# Reading the interface of a minibinder for a DUF4440 domain-containing protein

Target, a DUF4440 domain-containing protein: MDLTALTPVQRSLWSRVEELWQLGIAQDPEPVRRALHPDYCGWVTGTDAPHDRAAAVASVGPGSPRILGHRLEPLAVSVFEDMVGVVHYRYEADVETTAGAGRSVTGRWSEVYLRRNGEWTMISVSGGPDGER

Starting minibinder, 80 residues: MSADERLRAIARRYPFSFVGYDLLILDLRDVIASGDPEIARRFRERLRRFRRNARRNGYASPAFDALMRAMREELRRRFR

The target site has a hydrophobic patch around W21, V60, P65 and V95, bordered by exposed loops and the charged residues D48, R103 and E132. The binder covers the patch with helix 2 and the preceding loop, while its other helices meet the edges. Below, target residues are marked "target", and all others belong to the binder.

The structures are computed, and every binding outcome is a prediction drawn from a modelled interface rather than a measurement.

## Design 1

Q: What does A11E, in helix 1, do to the starting design?

A: Predicted binding is essentially unchanged. A11 rests against target R133, while glutamate only grazes target T47 and R133, forming no salt bridge despite its charge. The start remains the running best.

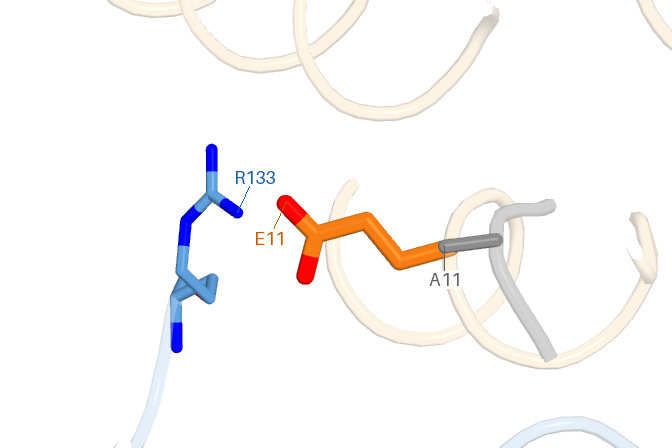
A11E is shown beside target R133, with the old side chain gray, the new one orange and the target blue. Dashes in these pictures mark polar contacts in a single prediction; only those that persist from model to model count as bonds in the text.

## Design 2

Q: How does D30W+F50L, in helices 2 and 3, fare?

A: It is a poorer predicted binder and is dropped. Tryptophan touches target T97 and R103 but gives up the salt bridge from D30 to that arginine. Leucine keeps the contacts of F50 with target G63 and S64 but loses target S59. Either loss could be responsible.

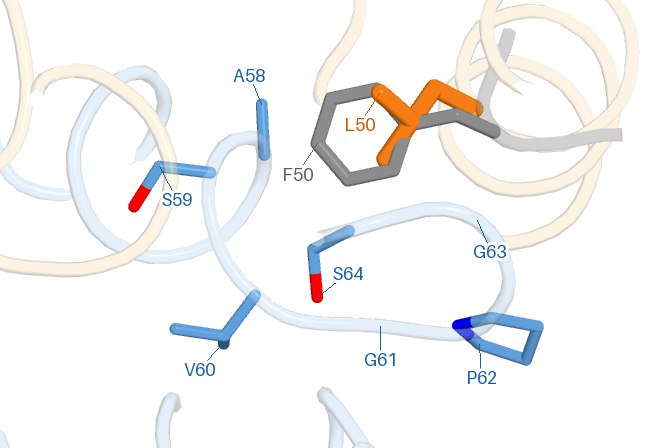
F50L is shown with target A58 through S64.

## Design 3

Q: What follows from A11R+V19L, in helix 1 and the loop after it?

A: Predicted binding is improved, and both mutations enter the running best. Where alanine only touched target R133, arginine hydrogen-bonds to the backbone of target T45 and takes over from R8 in a salt bridge with target E132. Leucine keeps valine's contact with target W21 and also reaches target Y91. Both longer side chains plausibly help, but their shares cannot be separated here.

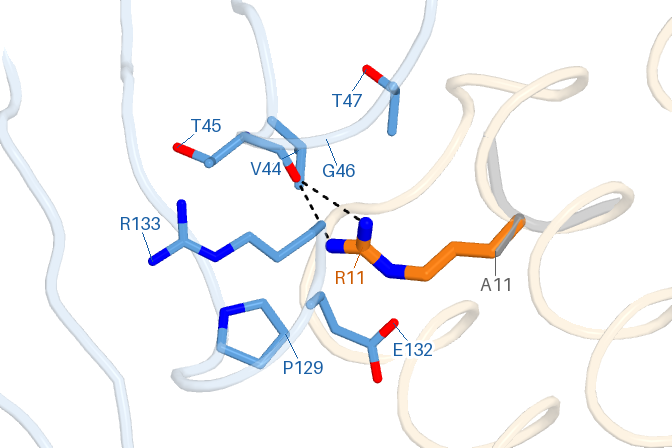
A11R is shown with target T45, T47, E132 and R133.

## Design 4

Q: What is the effect of two loop mutations, P15V+Y59Q?

A: The modelled interaction stays about level, and neither is kept. Proline's contact with target T47 becomes a faint one with valine. Glutamine loses tyrosine's contact with target R33 but still meets target P29, V57 and A58. Neither ring appears essential.

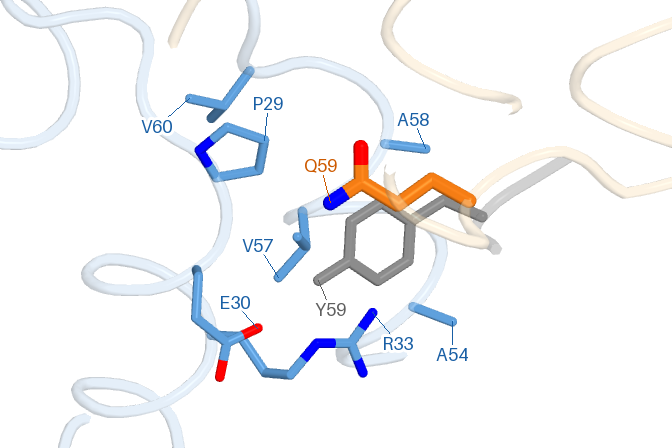
Y59Q is shown with target P29, R33, V57 and A58.

## Design 5

Q: How does L24W+S61T, in helix 2 and the loop before helix 4, compare?

A: This is a better predicted binder and becomes the running best. Leucine touched only target P65, whereas the broad tryptophan ring spans target S64 and P65. Threonine meets target A54, where serine had no lasting partner. F18 and L19 also gain contact with target I67. More buried surface is a likely explanation, though neither mutation is tested alone.

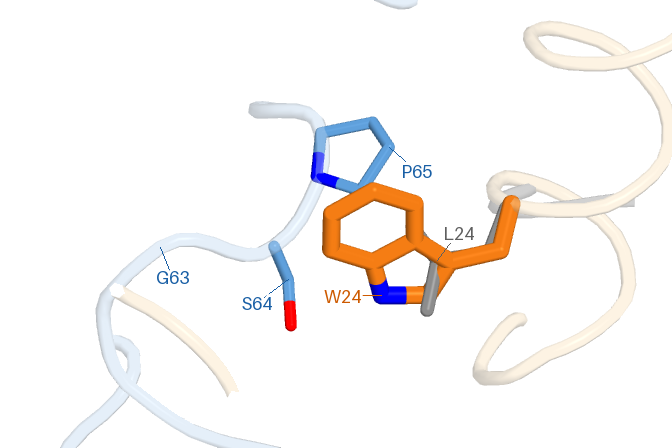
L24W is shown with target G63, S64 and P65.

## Design 6

Q: What happens with F16A+N53Y, in the first loop and helix 3?

A: Predicted binding is reduced, so the pair is set aside. F16 lay against target V44 and T47, with a backbone hydrogen bond to target H51, while alanine hardly reaches this surface. Tyrosine touches target P29 and P62 but loses asparagine's hydrogen bond to the backbone of target P62. The cost could come from either position.

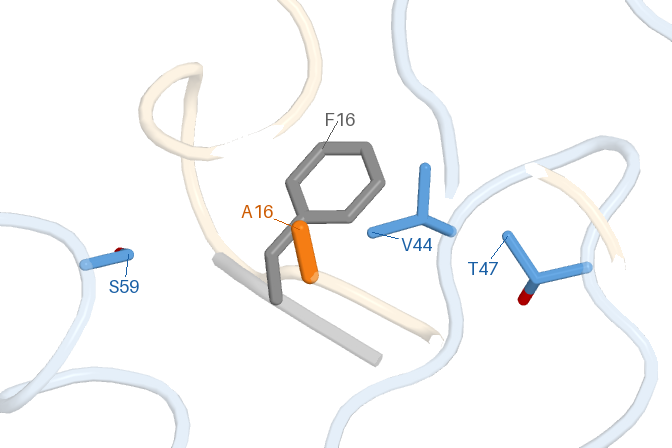
F16A is shown with target V44, T47 and S59.

## Design 7

Q: What does R8K+I39V, in helices 1 and 3, do?

A: It leaves predicted binding about the same, and the running best stands. Neither arginine nor lysine at position 8 holds a steady contact, and valine touches target T98 and A99 as isoleucine did. The salt bridge from R11 to target E132 disappears without an evident penalty.

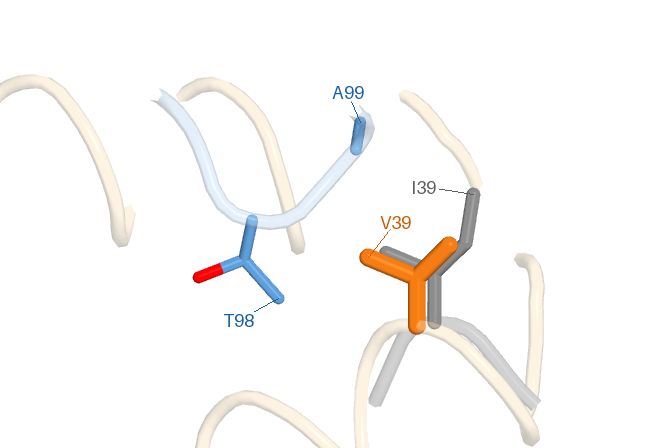
I39V is shown with target T98 and A99.

## Design 8

Q: How does F16L+F50Q, in the first loop and helix 3, turn out?

A: The modelled interaction gets weaker, and neither mutation is kept. Leucine loses the contacts of F16 and only skims target H51 and A55. F50 covered target G61, G63 and S64, while glutamine touches target G61 and hydrogen-bonds to the backbone of target G63. Glycines leave backbone exposed, and a flat ring may cover it better than a flexible polar chain.

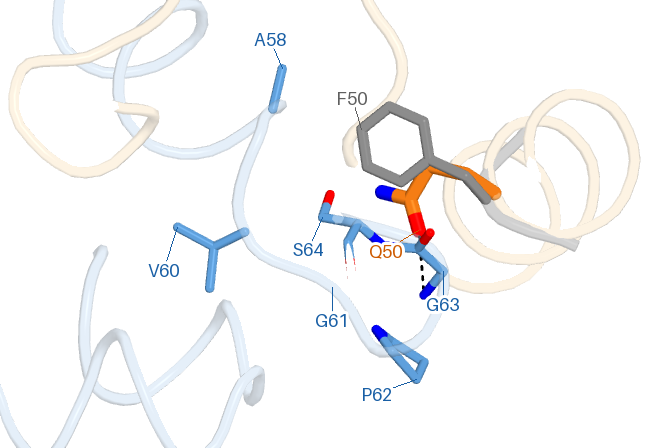
F50Q is shown with target G61, P62, G63 and S64.

## Design 9

Q: What comes of L23V, in helix 2?

A: The design is expected to be a weaker binder, so L23 stays. Both residues touch target P65 and V95, so their partners alone do not explain the result. Valine is shorter and less suited to a helix, which may shift the fit. Consistent with a shift, R12 loses contact with target T47, and F16 loses its backbone hydrogen bond to target H51.

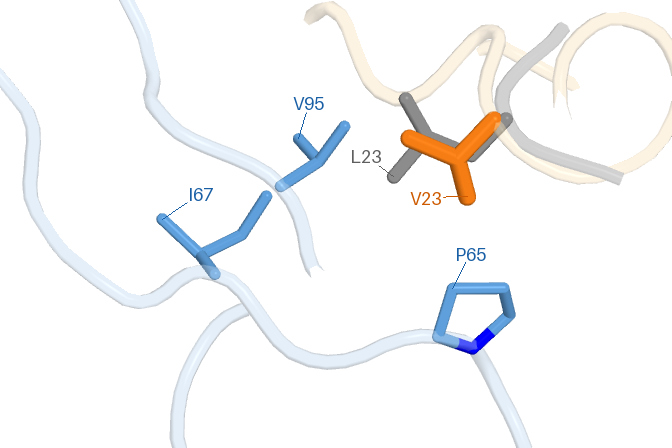
L23V is shown with target P65, I67 and V95.

## Design 10

Q: How does F16L+F43N, in the first loop and helix 3, perform?

A: Predicted binding is reduced, and the pair is dropped. Leucine keeps the backbone hydrogen bond to target H51 but loses target V44 and T47. Asparagine touches target T98, as F43 did, and adds a hydrogen bond to it. That bond may not repay the loss of nonpolar bulk, although neither mutation is isolated.

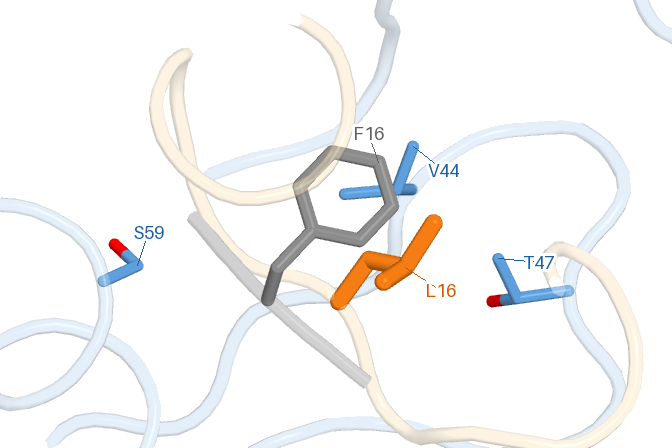
F16L is shown with target V44, T47 and S59.

## Design 11

Q: What does the loop mutation F16G do alone?

A: Predicted binding is roughly unchanged, and the running best keeps F16. Glycine only brushes target V44, H51, A55 and S59, and F18 and L19 lose contact with target I67. The ring at position 16 therefore seems dispensable. This points toward N53Y, F50Q and F43N as causes of the earlier declines, though alanine and leucine need not behave like glycine.

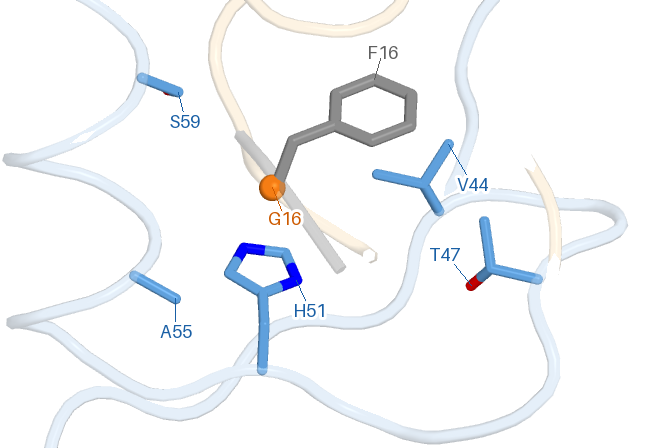
F16G is shown with target V44, T47, H51, A55 and S59.

## Design 12

Q: What is the result of R11V, in helix 1?

A: The result is a poorer predicted binder, so R11 stays. Valine scarcely reaches target T47 and replaces neither the hydrogen bond to target T45 nor the salt bridge with target E132. Since design 7 loses that bridge without clear cost, arginine's reach and its bond to the target backbone may matter more than the charge pair alone.

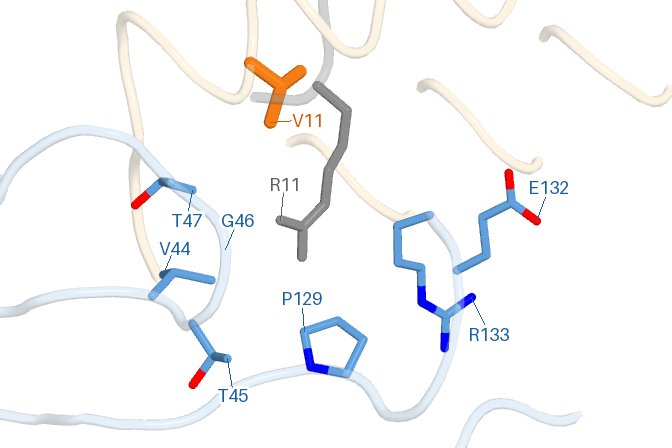
R11V is shown with target T45, T47 and E132.

## Design 13

Q: How does F64Y, in helix 4, fare?

A: The modelled interaction gets weaker, and F64 is retained. Tyrosine keeps the contact with target A58 and adds target S59, so the local contacts do not explain the decline. Its hydroxyl may be costly to bury without a partner. Farther away, R12 loses its salt bridge with target D48.

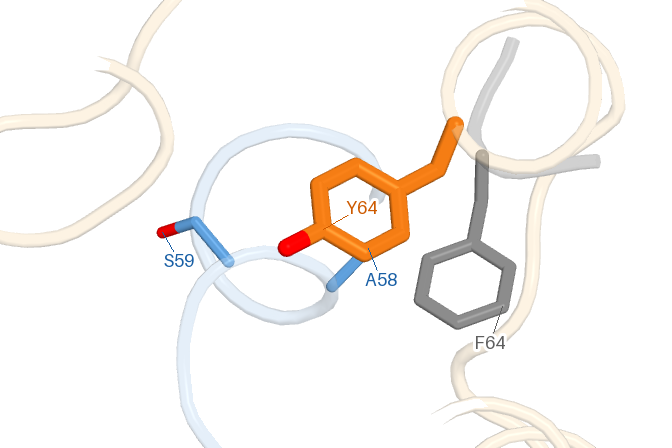
F64Y is shown with target A58 and S59.

## Design 14

Q: What happens with L26R, in helix 2?

A: Predicted binding is improved, making this the running best. Leucine touched only target R103. Arginine keeps that contact, adds target V105 and hydrogen-bonds to the backbone of target D130. These gains apparently outweigh having a positive charge close to target R103. Elsewhere, S17 gains a hydrogen bond to target H51, and L23 reaches target V105.

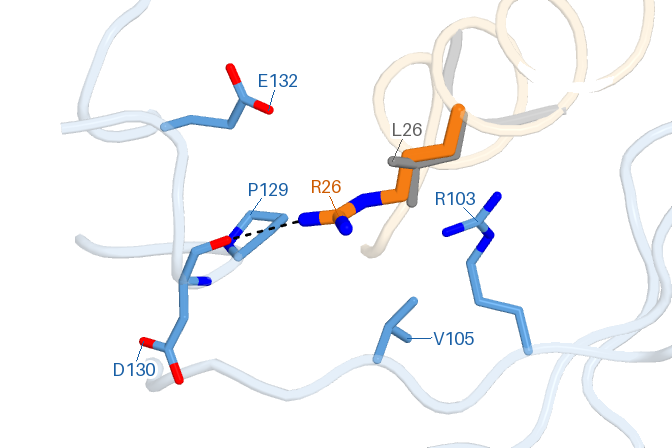
L26R is shown with target R103, V105 and D130.

## Design 15

Q: What does F16L+F50R, in the first loop and helix 3, produce?

A: A weaker binder is expected, and neither mutation is carried forward. Leucine preserves the contacts of F16 this time, which casts suspicion on position 50. There, arginine hydrogen-bonds to target S64 and the backbone of target A58 but loses the ring's contact with target S59. S17 also loses its hydrogen bonds to target Y40 and H51. As in design 8, polar bonds seem a poor substitute for the ring.

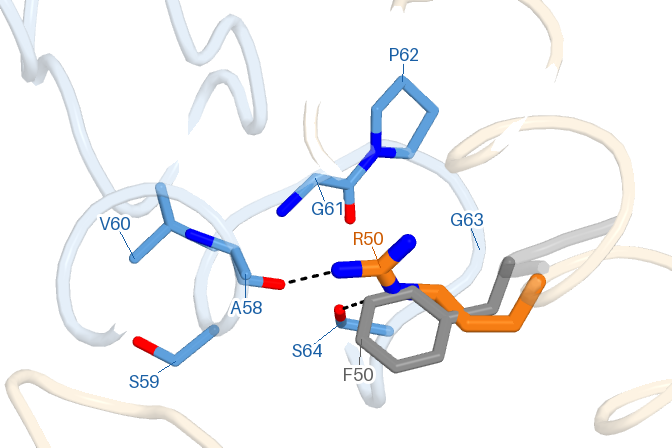
F50R is shown with target A58 through S64.

## Design 16

Q: How does W24H+D30Y, both in helix 2, compare?

A: Predicted binding is greatly reduced, and the running best stands. The smaller histidine keeps tryptophan's contacts with target S64 and P65 but loses target G63. Tyrosine lies against target T97 and R103 without aspartate's salt bridge. With R26 now near target R103, removing the acid may leave their repulsion unbalanced, though either mutation could drive the drop.

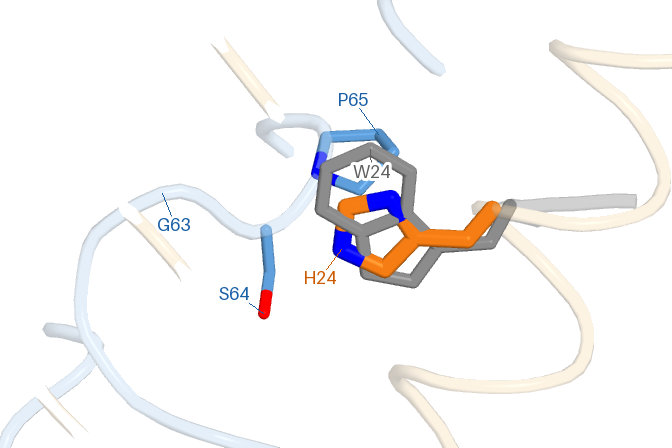
W24H is shown with target G63, S64 and P65.

## The overall best

Design 14 is the overall best. It carries A11R+V19L+L24W+L26R+S61T and is a far better predicted binder than the start.

Its sequence: MSADERLRAIRRRYPFSFLGYDLWIRDLRDVIASGDPEIARRFRERLRRFRRNARRNGYATPAFDALMRAMREELRRRFR

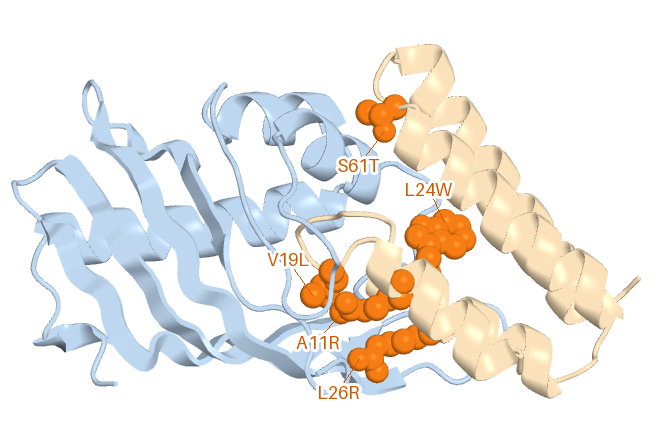
The whole final complex is shown with the target pale blue, the binder pale orange and the side chains that differ from the start as orange spheres.

## What this target wants from a binder

At the centre, the predictions favor sizeable hydrophobic side chains: L19 against target W21, I67 and Y91, L23 against target P65, V95 and V105, and the rings of W24 and F50 over target S59 through P65. Among these, only L23 is supported by a single mutation. The rest are inferred from pairs, as is T61 beside target A54.

At the edges, they favor arginines at positions 11 and 26, long enough to hydrogen-bond to the backbone of target T45 and D130. The best model also pairs D30 with target R103 and R12 with target D48, and the untested D27 hydrogen-bonds to target T98.

The predictions argue against valine at 11 or 23 and tyrosine at 64. Less certainly, because the mutations come in pairs, they disfavor aromatics at 30, histidine at 24, asparagine at 43, tyrosine at 53, and leucine, glutamine or arginine at 50. Positions 8, 15, 16, 39 and 59 each accept at least one substitution with little predicted effect.